Designing a minibinder against a Burkholderiaceae YXWGXW repeat-containing protein

The binder covers a surface made mostly of strands on a YXWGXW repeat-containing protein from Burkholderiaceae, where tryptophan and histidine rings lie among charged side chains. The binder has 64 residues in three helices. All structures and changes in binding described here come from computation, not experiment.

Target sequence: MVVEPNEPPQQPVMVAPTSPPPPPREEAAPPPRQGYVWQSGHWRWDRGVYVWEPGHWEEARSGYNWVPGHWVEDGPNWRWIPGHWA

Starting design: SNQSLSFEEEEDAYKLMDYENMLKDGQMTESIMKKYQKLVDKYGPEKAEKLAKIAAEAAAKAAQ

The two are predicted to dock like this:
Amino acid sequence: MVVEPNEPPQQPVMVAPTSPPPPPREEAAPPPRQGYVWQSGHWRWDRGVYVWEPGHWEEARSGYNWVPGHWVEDGPNWRWIPGHWA
Amino acid sequence: SNQSLSFEEEEDAYKLMDYENMLKDGQMTESIMKKYQKLVDKYGPEKAEKLAKIAAEAAAKAAQ
């Protein structure tokens, strides 16, 4: 029997997912609140799994539009773009 | 690579980016200043600046 001197590479836990997030869970938006925007709940990527994070309020920035957090495809990976003002 | 931030660090990075832009634009409110200072205290000024830069670069790339 031949002993294989094969040492598989030790890979750290993946930083970015290679599959799209699951569909968003349904979540009731709260009533509008002046001076704030609602960032809806979303999937976060936590140590190799998608985990649901409930929505929250963000303080409004005058003269700019809220860009909601969203997932984008980036080559073979999916990457989260956090909500921000643009 | 510098892109191996935790999800929390990346979220804070975008907040730091937004707050720095508000400061540059003269739109910093007292409420936002407190949030900005809390994040700078959390990471220290050097890392907070680096995180804001990482977010700005990532946002620009995603817009392409």

Each mutant is made from, and compared with, the best design so far, initially the starting design. Residues belong to the binder unless identified as the target's.

1. Q: What do E10A, K15R, D18S and Q27H do together? A: The modelled interface deteriorates sharply, leaving no reliable pose. In helix 1, E10 lay against target P82, K15 paired with target E58, and D18 touched target H84 and hydrogen-bonded to the target's W85 backbone. Shorter side chains may lose such contacts, but no single substitution can be blamed.

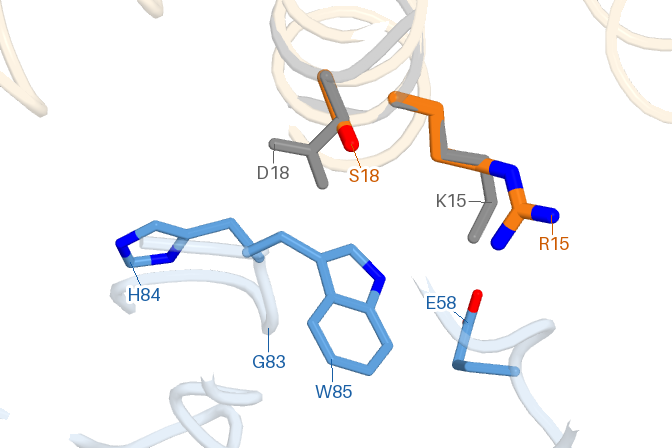
D18S and K15R on the earlier pose near target E58, H84 and W85, with old side chains gray, new ones orange and target residues blue. The close-ups each come from a single predicted structure, whose polar contacts are dashed; the description keeps to bonds found in a majority of the models.

2. Q: How does a mutant with E8D, M22W, I32L and K61R fare? A: It is a far poorer predicted binder and cannot be placed with confidence. E8 and K61 had no steady contacts, while M22 rested on target R61 and I32 on target E59. The bulky tryptophan is one possible cause.

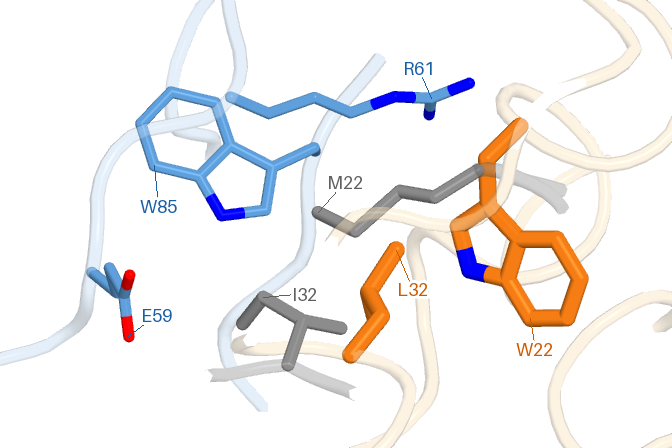
M22W and I32L on the earlier pose, beside target E59, R61 and W85.

3. Q: What follows from E8D, E10L, N21E and Q27L? A: The modelled interface deteriorates greatly. E10 and N21 previously touched target P82 and R61, respectively. With no dependable new pose, the four effects cannot be untangled.

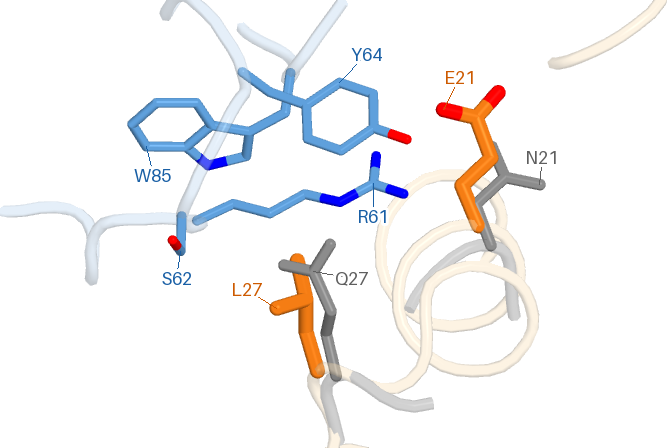
Q27L and N21E on the earlier pose, near target R61, S62 and Y64.

4. Q: What does E11W do? A: It makes a much poorer predicted binder with an uncertain pose. In helix 1, E11 hydrogen-bonded to target W80 and lay against target P82. Tryptophan is larger and lacks glutamate's acceptor oxygens, so that bond is probably lost.

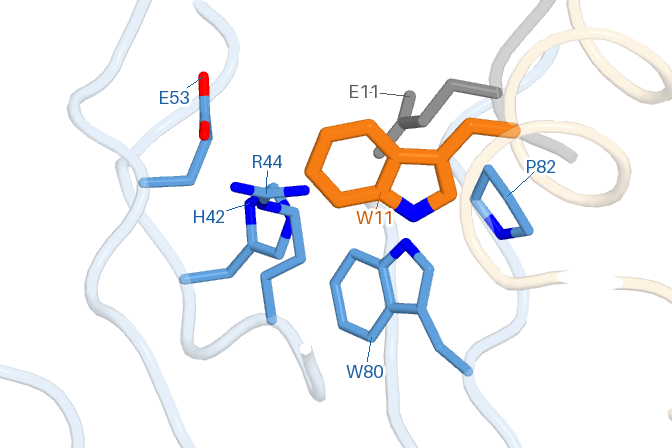
E11W among target H42, R44, E53, W80 and P82.

5. Q: What about Q27S, in the loop after helix 1? A: The modelled interface deteriorates, and no clear pose emerges. Q27 only grazed target R61 and S62, so its contacts do not explain the result.

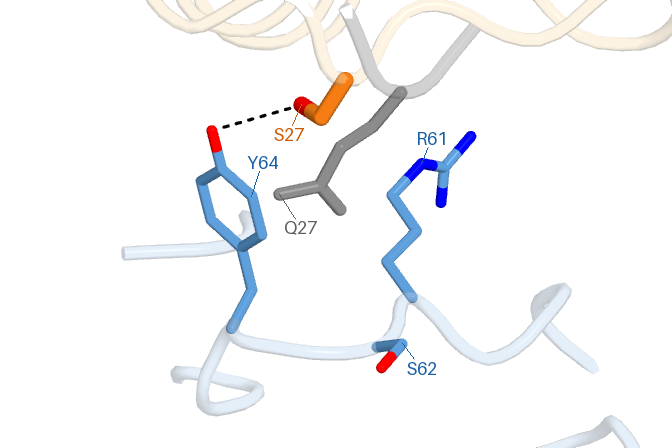
Q27S beside target R61, S62 and Y64.

6. Q: How do F7I, Y14I, M17I and D18H affect the design? A: This is a poorer predicted binder, with no settled placement. F7 nestled against target R44, W45, W71 and W80, while the other three all touched target H84. Branched isoleucines may fit these surfaces less well, though the histidine could also contribute.

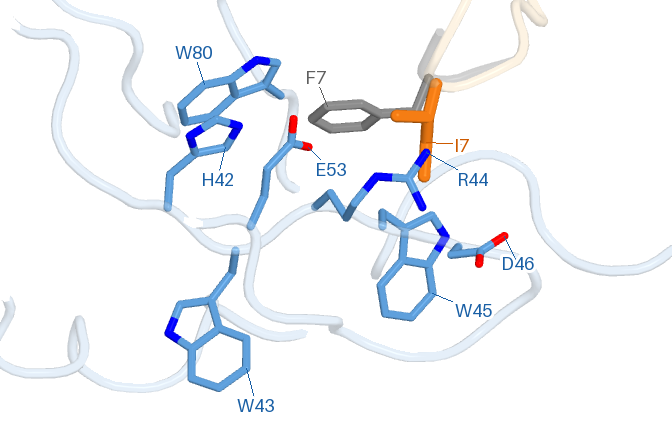
F7I on the earlier pose, near target R44, W45 and W80.

7. Q: What happens with K15E? A: The modelled interface deteriorates severely, and the pose becomes unreliable. K15 formed a salt bridge with target E58, so reversing its charge probably turns attraction into repulsion.

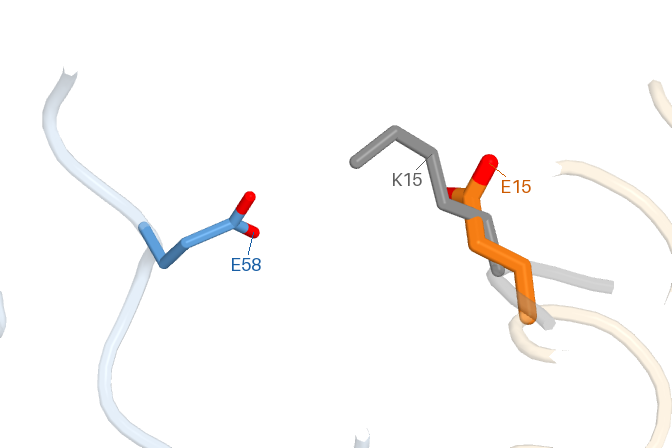
K15E beside target E58.

8. Q: What comes of combining F7M, E11F, D25M and S31K? A: A far poorer predicted binder results, without a trustworthy pose. The substitutions remove the F7 ring and the side chains that hydrogen-bonded to target W80, Y64 and E59. D25 also paired with target R61, and any of these losses could matter.

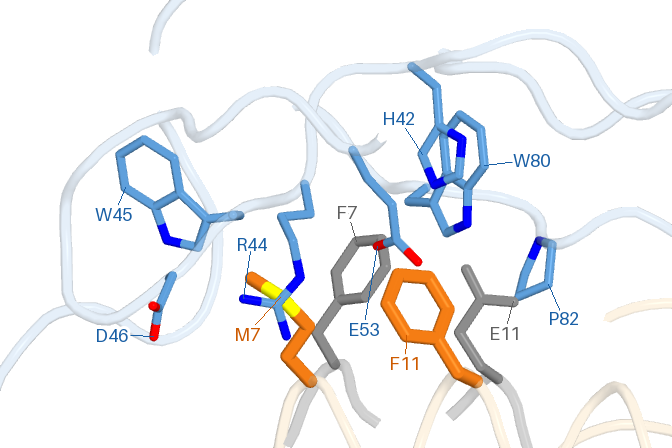
F7M and E11F on the earlier pose, near target R44, W45, W80 and P82.

9. Q: How does E11Y compare? A: It is a poorer predicted binder whose placement is unclear. Tyrosine can hydrogen-bond, but its neutral ring presumably cannot reproduce glutamate's fit against target W80.

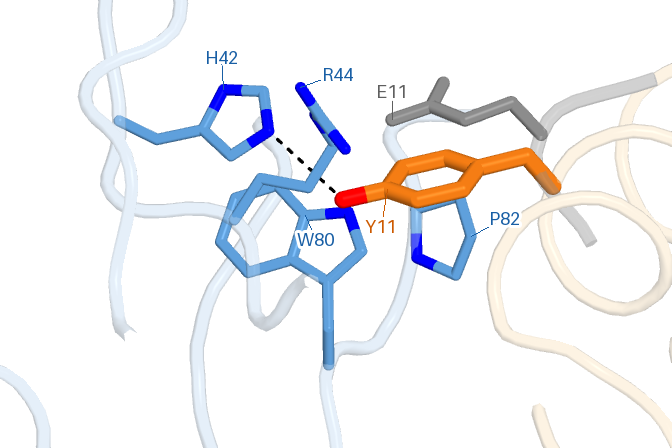
E11Y near target H42, R44, W80 and P82.

10. Q: What is the effect of E10N? A: The modelled interface improves greatly. N10 keeps the contact with target P82 and adds a hydrogen bond to the target's W80 backbone. The shorter, neutral amide can both donate and accept hydrogen bonds, which may suit an exposed strand backbone. E10N is carried forward.

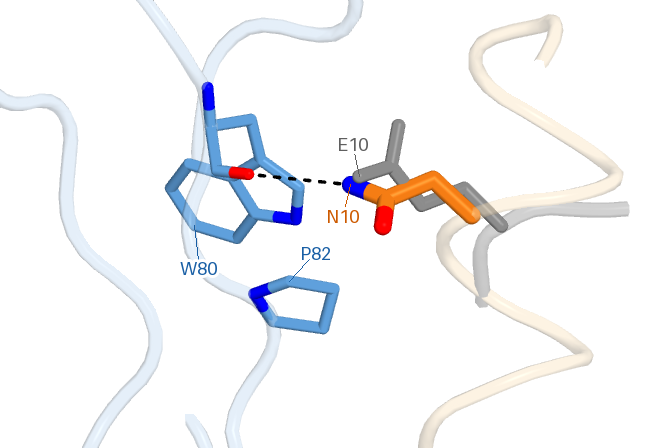
E10N beside target W80 and P82.

11. Q: What do S6T, N10D, Q27S and S31R bring? A: The mutant is a much poorer predicted binder and lacks a reliable pose. In the best design so far, N10 and Q27 hydrogen-bond to the target backbone at W80 and S62, and S31 to target E59. Aspartate lacks asparagine's donor group, but all three bonds are at risk together.

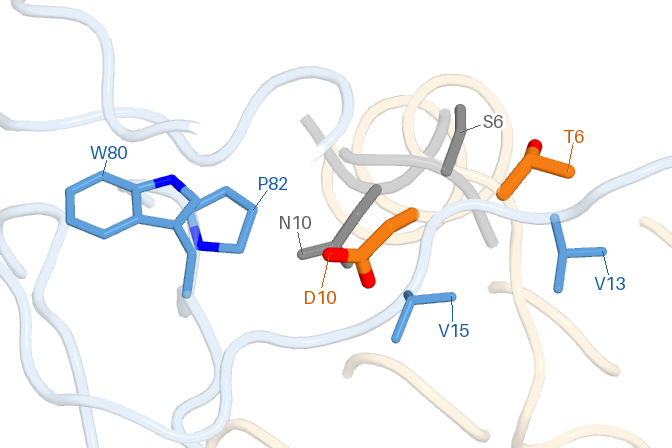
N10D and S6T near target V13, V15, W80 and P82.

12. Q: How does D25E fare, late in helix 1? A: The modelled interface is essentially unchanged. Glutamate preserves the salt bridge to target R61 and the hydrogen bond to target Y64. It adds packing against that tyrosine, perhaps offset by Q27 losing its packing against target S62. D25 stays.

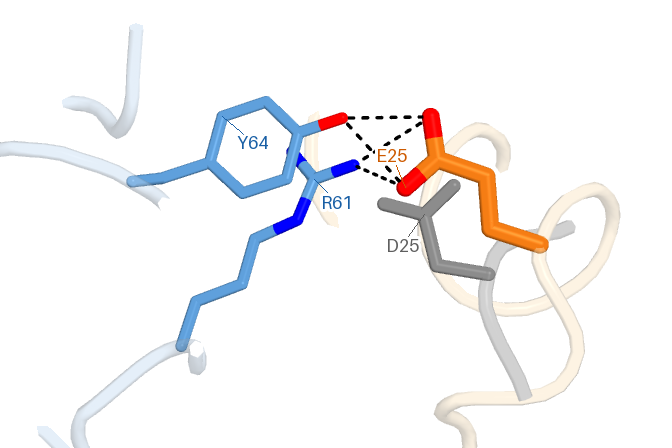
D25E beside target R61 and Y64.

13. Q: What does E11V change? A: The modelled interface deteriorates steeply, with no convincing pose. Valine removes a negative charge close to target E53, but its side chain cannot hydrogen-bond to target W80. That bond seems to outweigh any repulsion.

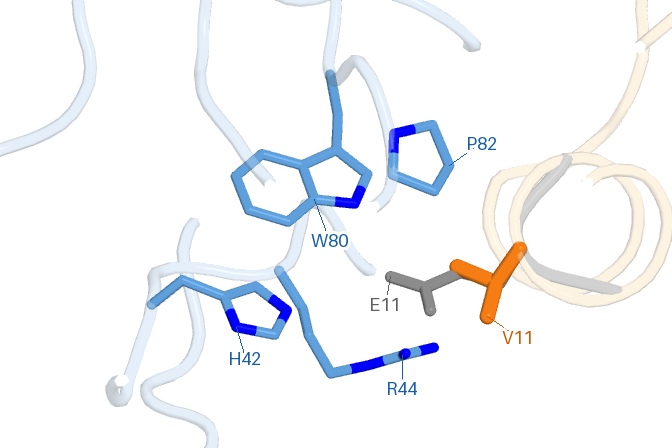
E11V on the earlier pose, near target H42, R44, W80 and P82.

14. Q: What results from D25N, Q27S, S31R and I32K? A: This is a far poorer predicted binder. N25 still bonds to target Y64 but loses the salt bridge to target R61, and S27 lacks the bond to target S62. In helix 2, positions 31, 32 and 35 all but let go of target E59, despite the added positive charges. The damage may be cumulative.

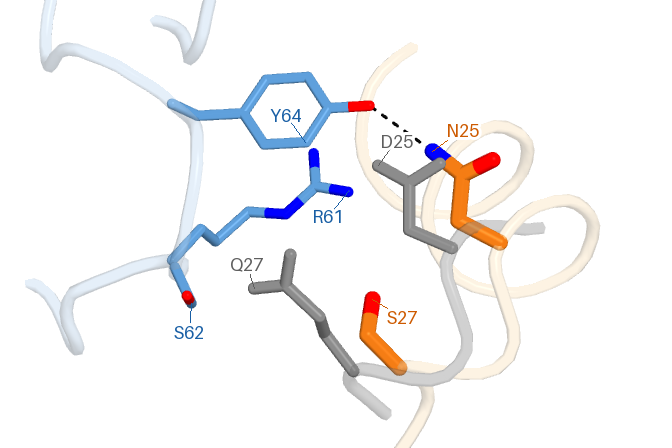
D25N and Q27S near target R61, S62 and Y64.

15. Q: What happens with F7L? A: The modelled interface deteriorates heavily, leaving the pose uncertain. Leucine is hydrophobic too, but probably cannot match a flat ring's fit against target R44, W45, W71 and W80.

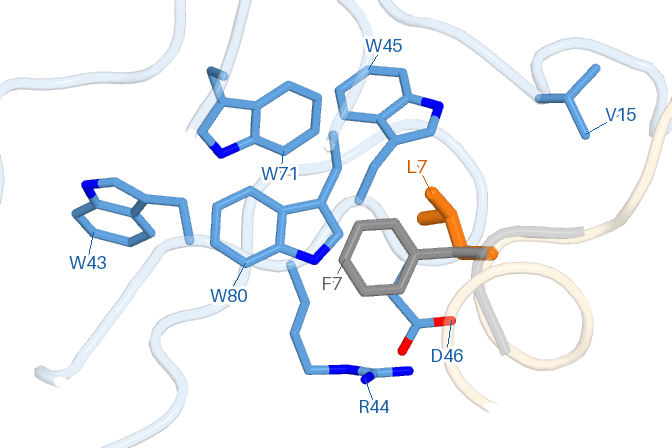
F7L on the earlier pose, among target R44, W45, W71 and W80.

16. Q: How do S6T, Y14F, N21M and I32H act together? A: They give a better predicted binder. F14 adds target I81 to its contacts with target P82 and H84, M21 reaches target Y64, and H32 hydrogen-bonds to target E59, while T6 only brushes the target. Helix 3 gains contacts with target D74, I81 and H84, though Q27 loses its packing and K35 its salt bridge. Broader nonpolar contact may help, but this mutant isolates no single substitution. All four are carried forward.

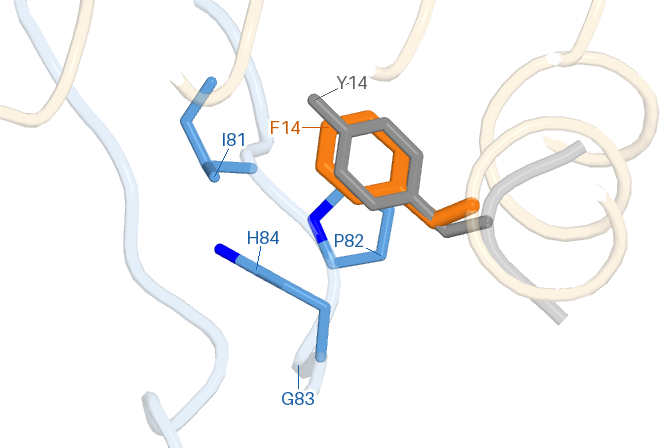
Y14F beside target I81, P82 and H84.

17. Q: What does F7Y do? A: The modelled interface improves. The ring stays against target R44 and trades its tryptophan contacts for a hydrogen bond to target H42, suggesting that the hydroxyl finds a useful partner. Elsewhere, M21 gains contact with target W85, and M22 and Q27 with target Y64. E11 no longer sits close to target E53, while D25 loses its salt bridge. F7Y is kept.

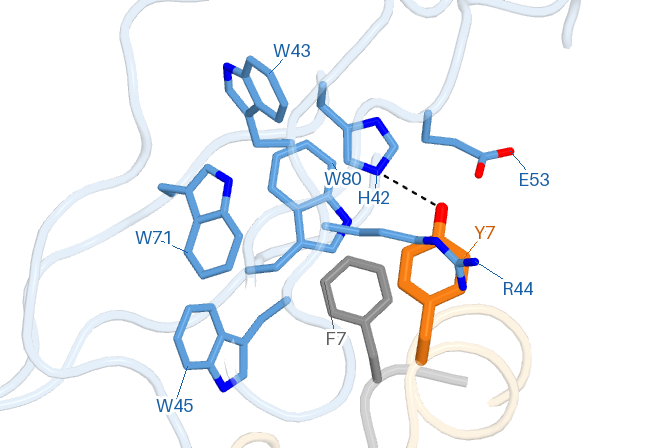
F7Y among target H42, R44, W45, W71 and W80.

18. Q: What is the effect of F14Y? A: It yields a far poorer predicted binder. Both rings touch target I81, P82 and H84, so the contacts do not explain the difference. Partly burying a hydroxyl without a partner is one possible cost. F14 stays.

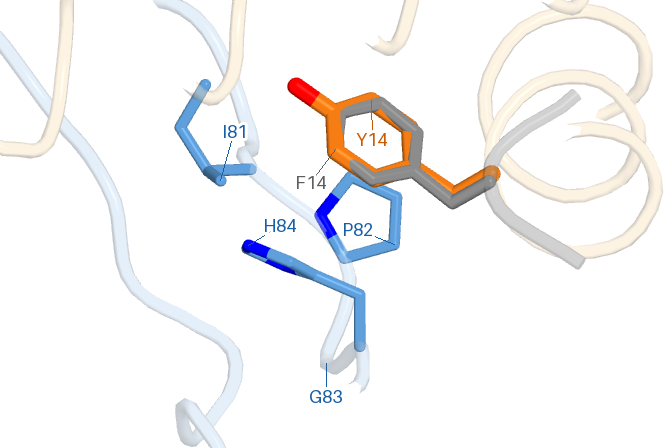
F14Y beside target I81, P82 and H84.

The best design overall is mutant 17, a far better predicted binder than the start. It carries S6T, F7Y, E10N, Y14F, N21M and I32H.

Final sequence: SNQSLTYEENEDAFKLMDYEMMLKDGQMTESHMKKYQKLVDKYGPEKAEKLAKIAAEAAAKAAQ

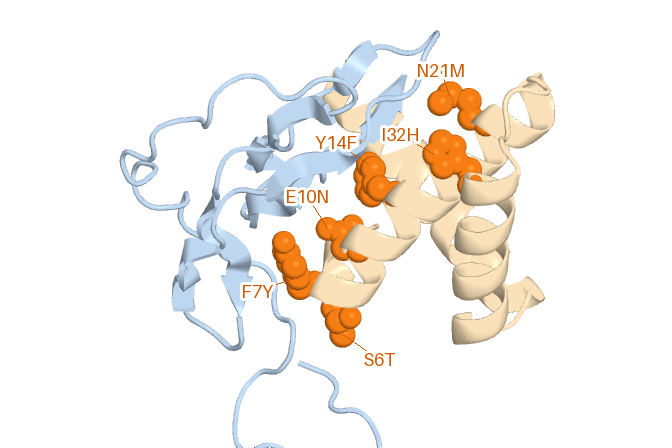
The whole final complex, with the target pale blue, the binder pale orange and side chains that differ from the start as orange spheres.

The predictions favor an interface carried mainly by helix 1. Position 7 suits an aromatic ring against target R44, preferably a tyrosine that reaches target H42. Asparagine at 10 and glutamate at 11 supply hydrogen bonds to target W80. Position 14 favors phenylalanine against target I81, P82 and H84.

Other modelled contacts are less well tested individually. M17 and D18 meet target H84, while M21 and M22 cover target Y64 and W85. Position 25 bonds to target Y64 and accepts either acidic side chain where tested. Outside helix 1, K35 and K61 pair with target E59 and D74, respectively.

The predictions argue against leucine at 7, tryptophan, tyrosine or valine at 11, tyrosine at 14 in the final design, charge reversal at 15 and serine at 27. They favor close packing combined with polar groups that each have a partner on the target.